# Mutations in a minibinder against a Chytridiomycetes CoA-binding domain-containing protein

Target sequence (possibly one domain of the protein): MTPPTYSSAAKMALAQAQFFKQGKFAVVGASQDPSKFGYKVLKWYLNHDLPVVPINPNGRAIDNIPTLLSLSALPCASSYAISVITPPSVTRGVIAQAEELGIRHVWLQPGAEDAEALATATASGMNVIAGGGVCVLVSGSEAMRAAAKL

Starting minibinder, 80 residues: MEEKTFELILKILDEIAEKPQFKNFAKLKEIAVKQKSQKPSISEKKYEIFIKYMARILKDYAKEHKEEFLEILEKVLKKQ

Computed backbone of the complex, before any changes:
Amino acid sequence: MTPPTYSSAAKMALAQAQFFKQGKFAVVGASQDPSKFGYKVLKWYLNHDLPVVPINPNGRAIDNIPTLLSLSALPCASSYAISVITPPSVTRGVIAQAEELGIRHVWLQPGAEDAEALATATASGMNVIAGGGVCVLVSGSEAMRAAAKL
Amino acid sequence: MEEKTFELILKILDEIAEKPQFKNFAKLKEIAVKQKSQKPSISEKKYEIFIKYMARILKDYAKEHKEEFLEILEKVLKKQ
Repeated sequence: MTPPTYSSAAKMALAQAQFFKQGKFAVVGASQDPSKFGYKVLKWYLNHDLPVVPINPNGRAIDNIPTLLSLSALPCASSYAISVITPPSVTRGVIAQAEELGIRHVWLQPGAEDAEALATATASGMNVIAGGGVCVLVSGSEAMRAAAKL
Repeated sequence: MEEKTFELILKILDEIAEKPQFKNFAKLKEIAVKQKSQKPSISEKKYEIFIKYMARILKDYAKEHKEEFLEILEKVLKKQ
């Protein structure tokens, strides 16, 4: 058995804490369907009293919160940390737009990972959370607590 | 929440929504008017959530577009 890689786990924990340090959030791929992951992630932010903006090209309100059609409609977009819940091919476009808008903190939720999107985000110097199977619903509370200590 | 504050927010949204990148803000006005006209206790909580959401968006808009926001605010206040 190989020794554990504390630097990898520490880097993931730090990235998550830095993500929450932003203090304003958008959920790309938010859904009005309560059975969908995009709805559950949005509700997680709302239940924790975090400022959150749902984004979905279908324009449907979610629990009477209006959605924006895209990240480009978000004023001061670069000040937001984004949770991405989109199919991988859509994630590529989301990351390209995020780079253009100066967004620095991106959490690719399980199912949204795309190798090209990850490479672009990393090359742009973004704080990218991807892989490991851990989503905001599981690790978000601890990451929030860690952010308060930075 | 003051009635005048709500009416001011709606007028500001109308002005901002005329810009192409913010055209979907017009939908926010429709939702706000509908929620205000429905007065059960559940509507009151949803109304508070909507206002908090709108305040955050407008705050960021004002930061990014200070000159335009001040012009909009002046225009809207003259129409009261």

The site on this CoA-binding domain-containing protein consisted mostly of loops. In the starting design, binder L28, I31, F50 and Y53 gathered around target P66, and binder Y53 also hydrogen-bonded to that proline's backbone. Further along helix 3, binder D60, Y61, K63 and E64 covered target P75 and C76, with binder D60 forming a salt bridge to target K24 and a hydrogen bond to target Y80.

All structures and outcomes here are model predictions, plausible but untested by experiment. Each variant was built on the working design, the best one up to that point. Residues belong to the binder unless marked as the target's.

## N24H+R56E

N24H+R56E versus the working design: a large advantage in predicted binding to the working design. N24 had rested on target L69, while R56 had lain against target P51 and hydrogen-bonded to the backbone of target V52. Glutamate cannot donate such a bond, but the variant had no reliable bound pose, so the cause remained open.

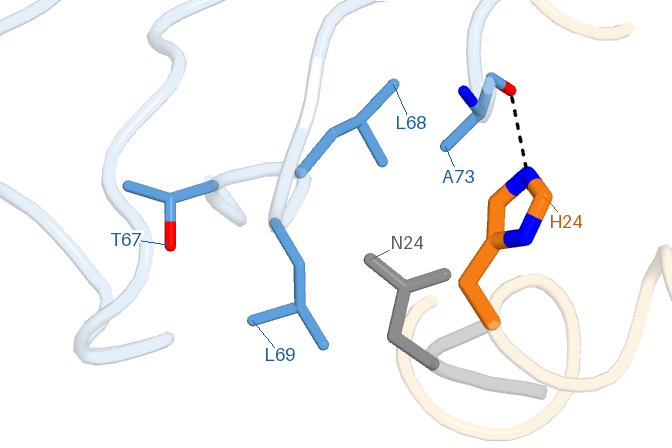
N24H near target T67, L68, L69 and A73, with the old side chain gray, the new one orange and target residues blue. Only one of the repeated predictions is pictured each time, with dashes for its possible hydrogen bonds; some don't hold up in repeat predictions, and the text doesn't count them.

## F22Q+R56Q+D60E

The F22Q+R56Q+D60E variant was predicted to bind much more weakly than the working design. It could not be placed on the target with confidence. F22 had only grazed target A73. D60E kept the charge but lengthened the side chain, which may have upset the links to target K24 and Y80, although its effect was not isolated.

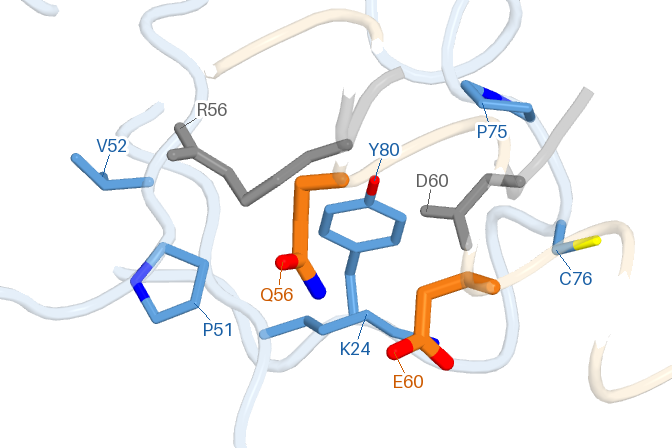
D60E and R56Q with target K24, P51, V52, P75, C76 and Y80.

## R56L+I57L

R56L+I57L greatly helped modelled binding, and both mutations entered the working design. L56 gave up the hydrogen bond to target V52 and packed against target K24 and P51. L57, like the isoleucine before it, made only light contacts. Elsewhere, Q21 gained a hydrogen bond to the backbone of target S72, Y53 met target P54 and D60 packed against target Y80, while E64 lost its backbone bond to target C76.

Removing a positive charge near target K24 may have suited that lysine, but the gain could not be assigned to either leucine alone.

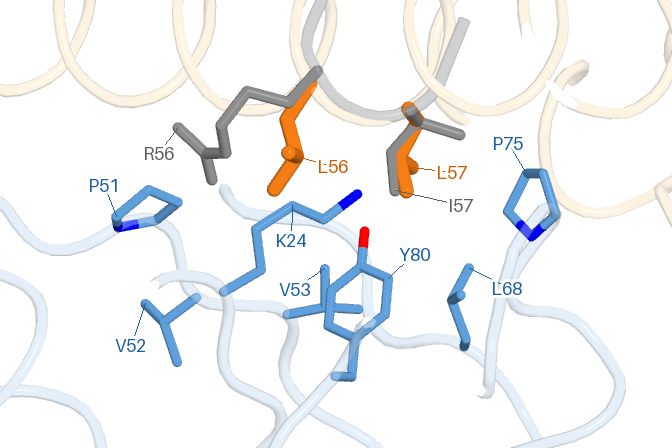
R56L and I57L with target K24, P51, V53, L68, P75 and Y80.

## F22V+F50V

Between F22V+F50V and the working design, computed binding strongly favored the working design. F22, which by now lay on target P75, gave way to a valine with no lasting contact. V50 lost target P66 and only brushed target N64. The Q21 hydrogen bond also disappeared, and K63 came close to the like charge of target K24. Despite new packing by N24 and L57, valine was probably too short to replace one or both rings.

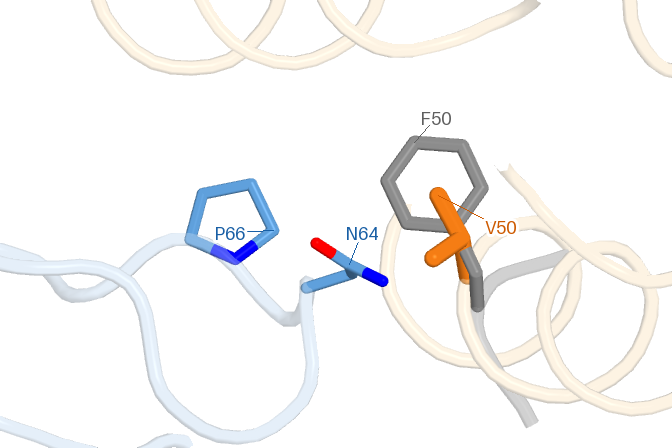
F50V beside target N64 and P66.

## F22R+Y53R

With F22R+Y53R, the binder was expected to bind far more weakly than the working design. No dependable pose emerged. Y53 had fitted against target V53, P54, I65 and P66, and F22 against target P75. Flexible, charged arginines were plausibly poor substitutes for rings on these nonpolar surfaces.

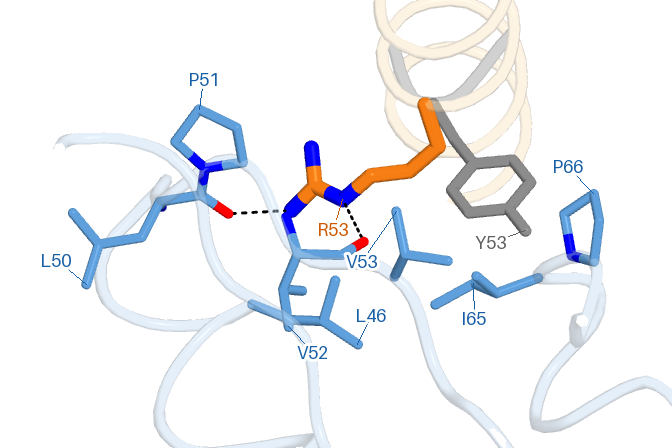
Y53R among target L46, P51, V53, I65 and P66.

## Q21M+F22L+Y53W

Q21M+F22L+Y53W badly hurt predicted binding. W53 kept the tyrosine's packing partners but not its hydrogen bond to the backbone of target P66. M21 and L22 made no stable contact, leaving target S72 and P75 respectively, and E64 stopped packing against target C76. The tyrosine hydroxyl may have mattered, though the losses in the binder's loop could also explain the result.

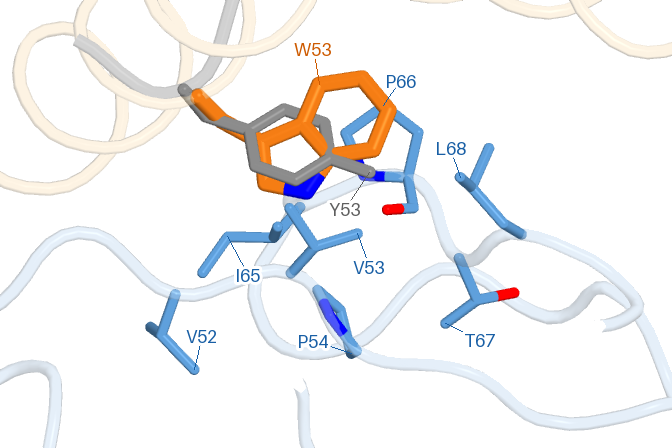
Y53W with target V53, P54, I65, P66 and L68.

## F22Q+Q35N+E64Y

F22Q+Q35N+E64Y against the working design: the working design led by a wide margin in predicted binding. F22 and E64 had both touched target P75, E64 also target C76, and Q35 target N64. Disturbed packing around target P75 was one possible cause, but the variant's placement was too uncertain to tell.

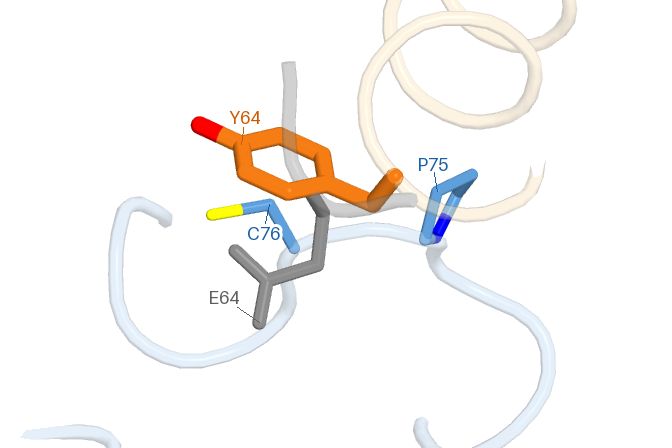
E64Y laid onto the earlier design's pose, beside target P75 and C76.

## F50W+Y53D

On evaluation, F50W+Y53D had much weaker computed binding than the working design. The model found no convincing bound arrangement. Both original rings had packed against target P66. Aspartate would bring a short, charged group to a nonpolar patch, and tryptophan might crowd it, so either could have been responsible.

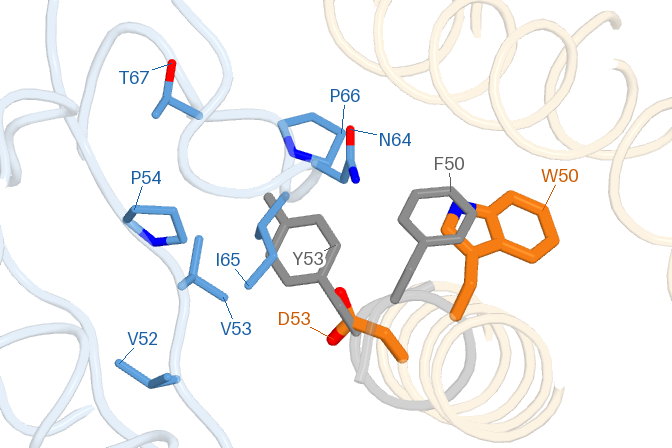
Y53D and F50W laid onto the earlier design's pose, with target V53, P54, N64, I65 and P66.

## T5S+F22Y+Y47A

T5S+F22Y+Y47A helped predicted binding, and all three mutations were carried forward. Y22 kept the contact with target P75 and added packing against target A73. Positions 5 and 47 had no persistent target contact before or after. Elsewhere, K27 settled against target P66, I31 against target N64 and L57 against target L68, while D60 lost its packing with target Y80.

Tyrosine preserves a flat ring for the proline while reaching slightly further. That made F22Y the most direct explanation, though indirect effects of the other two mutations were not excluded.

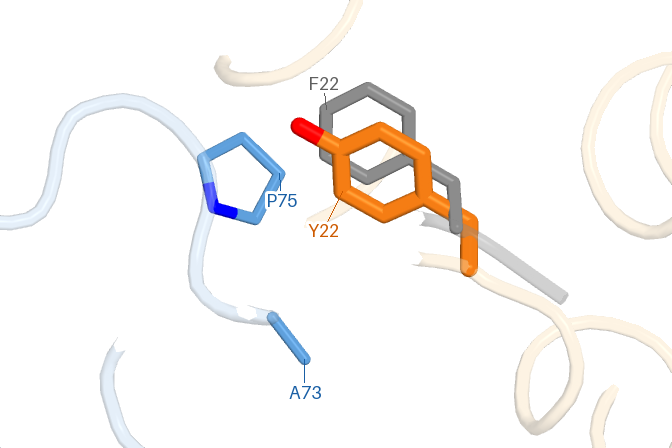
F22Y beside target A73 and P75.

## I31Y+Q35N

I31Y+Q35N versus the working design: the advantage in modelled binding went to the variant, which became the working design. Y31 retained the isoleucine's contacts with target N64 and P66 and extended to target A61. N35 hydrogen-bonded to target N64, as Q35 by then did. The larger ring may have helped by covering more of the target's loop while the shorter amide preserved the polar link, but the two were not tested apart on this design.

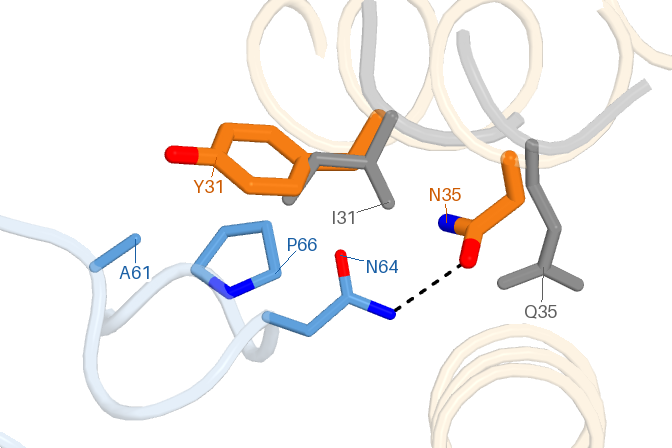
I31Y and Q35N with target A61, N64 and P66.

## Q21W+F50H+Y61F

The Q21W+F50H+Y61F binder was computed to bind far less strongly than the working design. It lacked a trustworthy pose. The mutations removed the amide that had bonded to target S72, put a more polar ring at the position facing target P66, and took the hydroxyl off a ring that had lain on target P75. Any of these might have contributed.

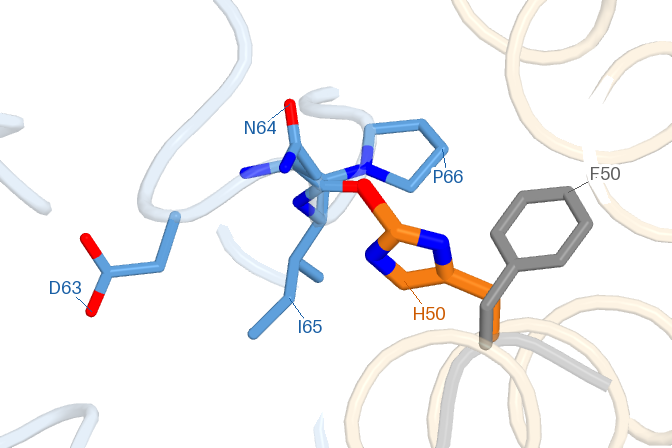
F50H near target D63, N64, I65 and P66.

## Q21R+F25R

Q21R+F25R sharply reduced predicted binding. Q21 had bonded to the backbone of target S72, and F25 at this stage lay against target P75. Two nearby arginines may have sacrificed both interactions and repelled each other, although the modelled complex was too uncertain to show it.

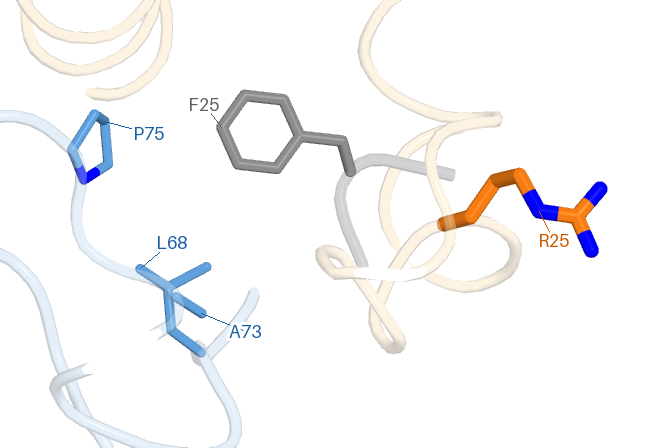
F25R with target L68, A73 and P75.

## A47R+F50K

Set against A47R+F50K, the working design held a large advantage in expected binding. R47 found no lasting partner on the target. K50 packed against target N64 and hydrogen-bonded to its backbone, but left target P66. K27 also lost target P66, and Y31 lost target N64. The new hydrogen bond apparently could not make up for the lost packing.

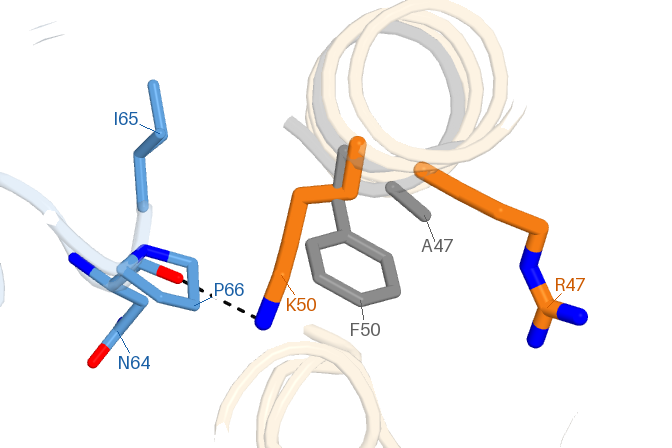
F50K and A47R near target N64, I65 and P66.

## K46Q+F50V

The K46Q+F50V variant bound much more weakly than the working design in the model. Position 46 only skimmed the target in either form. V50 again fell short of target P66, and K27 lost that contact too. K34 replaced N35 as a hydrogen-bond partner of target N64. Together with the earlier valine and lysine variants, this suggested a need for phenylalanine at position 50, although it was never mutated alone.

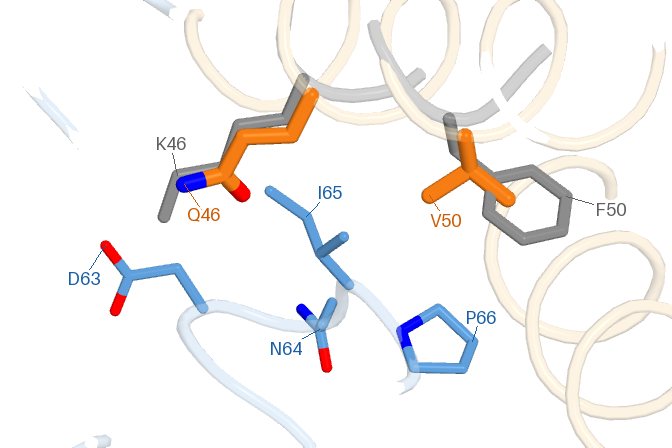
F50V and K46Q with target D63, N64, I65 and P66.

## L57Q+K63R+E64K

L57Q+K63R+E64K did heavy damage to computed binding. No well-defined pose was obtained. L57 had packed against target L68, and K63 and E64 against target C76, to whose backbone E64 was again hydrogen-bonded. A polar group at position 57 or the charge reversal at position 64 could have been costly, the latter by making the binder more positive in the region facing target K24.

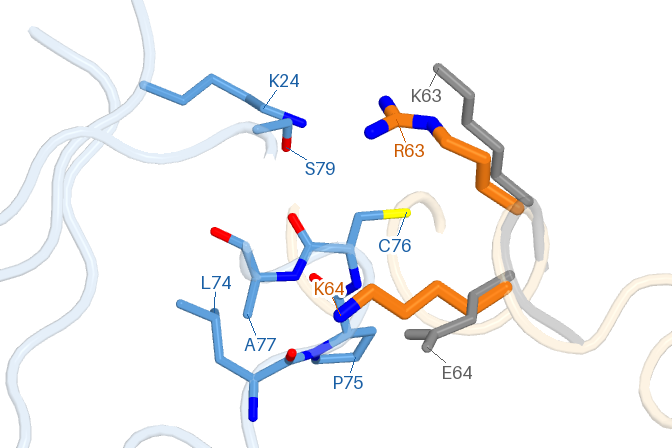
E64K and K63R laid onto the earlier design's pose, with target K24, P75, C76 and S79.

## L57I+E64Q

L57I+E64Q versus the working design: predicted binding was far better for the working design. I57 packed against target V53, P66 and P75 as well as target L68. Q64 kept the backbone bond to target C76 but lost its packing there and on target P75. N24 lost its hydrogen bond to target T67, F25 left target P75, and K27 left target P66.

Broader contact at one position thus came with losses around it. The β-branched isoleucine may have shifted how the helices sat, though E64Q could also have been responsible.

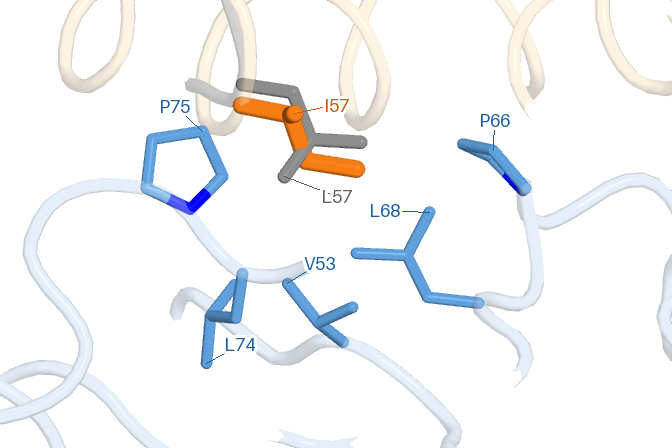
L57I among target V53, P66, L68, L74 and P75.

## Y22K+L57Y+Y61K

With Y22K+L57Y+Y61K, the binder had much lower predicted affinity than the working design. Its position on the target was unresolved. Lysines replaced rings that had rested on target P75, probably weakening the nonpolar packing, and tyrosine may have been too bulky for the space beside target L68.

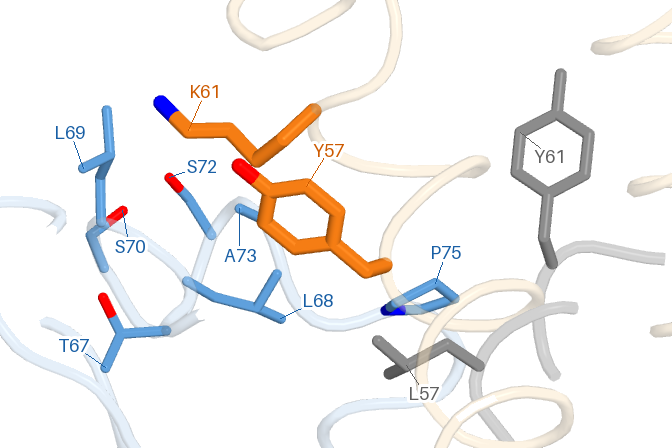
L57Y and Y61K laid onto the earlier design's pose, with target L68, S72, A73 and P75.

## N24R+D60Y

N24R+D60Y severely hurt modelled binding. N24 had bonded to the backbone of target T67 and touched target L69, and D60 had paired with target K24 and Y80. Tyrosine cannot form the salt bridge, and arginine may have been too long to keep the backbone bond. With no credible pose, both explanations stayed tentative.

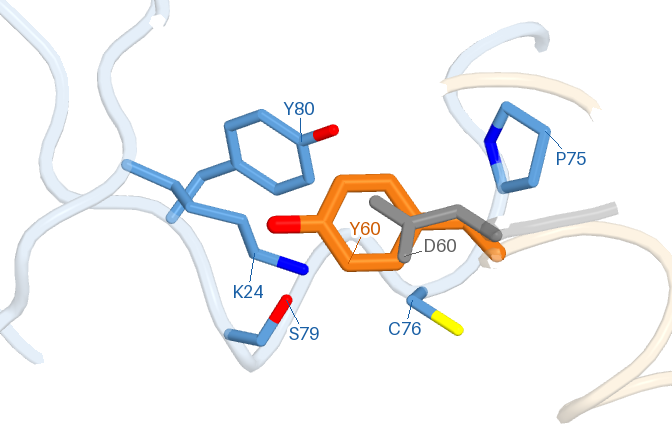
D60Y laid onto the earlier design's pose, with target K24, P75, C76 and Y80.

## F25W+L28M+L57A

Between F25W+L28M+L57A and the working design, the working design was far ahead in computed binding. The variant could not be positioned reliably. F25, L28 and L57 had met target P75, P66 and L68 respectively. All the replacements were hydrophobic, which suggested that size and shape also mattered, either at the interface or between the binder's own helices.

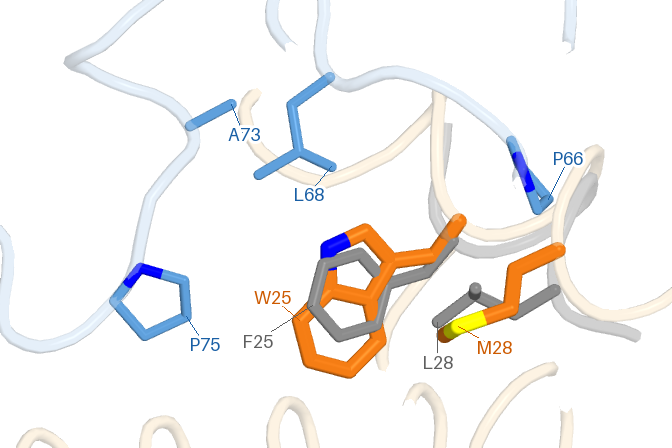
F25W and L28M laid onto the earlier design's pose, with target P66, L68, A73 and P75.

## The final design

The best design overall was the one reached with I31Y+Q35N. It carried T5S+F22Y+I31Y+Q35N+Y47A+R56L+I57L, had a confidently modelled interface, and was predicted to bind far better than the starting design.

Final sequence: MEEKSFELILKILDEIAEKPQYKNFAKLKEYAVKNKSQKPSISEKKAEIFIKYMALLLKDYAKEHKEEFLEILEKVLKKQ

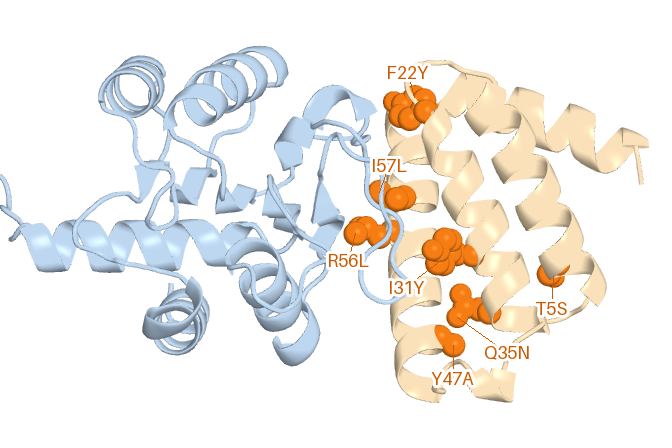
The whole final complex, with the target pale blue, the binder pale orange and side chains that differ from the start as orange spheres.

## What the target wanted from a binder

The predictions favored aromatic and aliphatic side chains around two target prolines. At target P66, these were L28, Y31, F50 and Y53, with K27 alongside. Y53 supplied both a ring and a hydrogen bond to the target backbone, and Y31 extended the cover to target A61. At target P75, the favored arrangement used the rings of Y22, F25 and Y61. Between the two patches, leucines at positions 56 and 57 did well as a pair, with L57 against target L68.

The favored designs bordered this packing with polar side chains. D60 provided a short acid for target K24 and Y80, while Q21, N24 and E64 bonded to the backbones of target S72, T67 and C76 respectively, and N35 to target N64.

The predictions argued against replacing the interface rings with small or charged residues, enlarging positions 25, 50 or 53 to tryptophan, and altering the acids at positions 60 and 64. Because every variant combined mutations, these preferences were inferred from combinations, with the most repeated support for keeping F50, Y53 and an aromatic residue at position 22.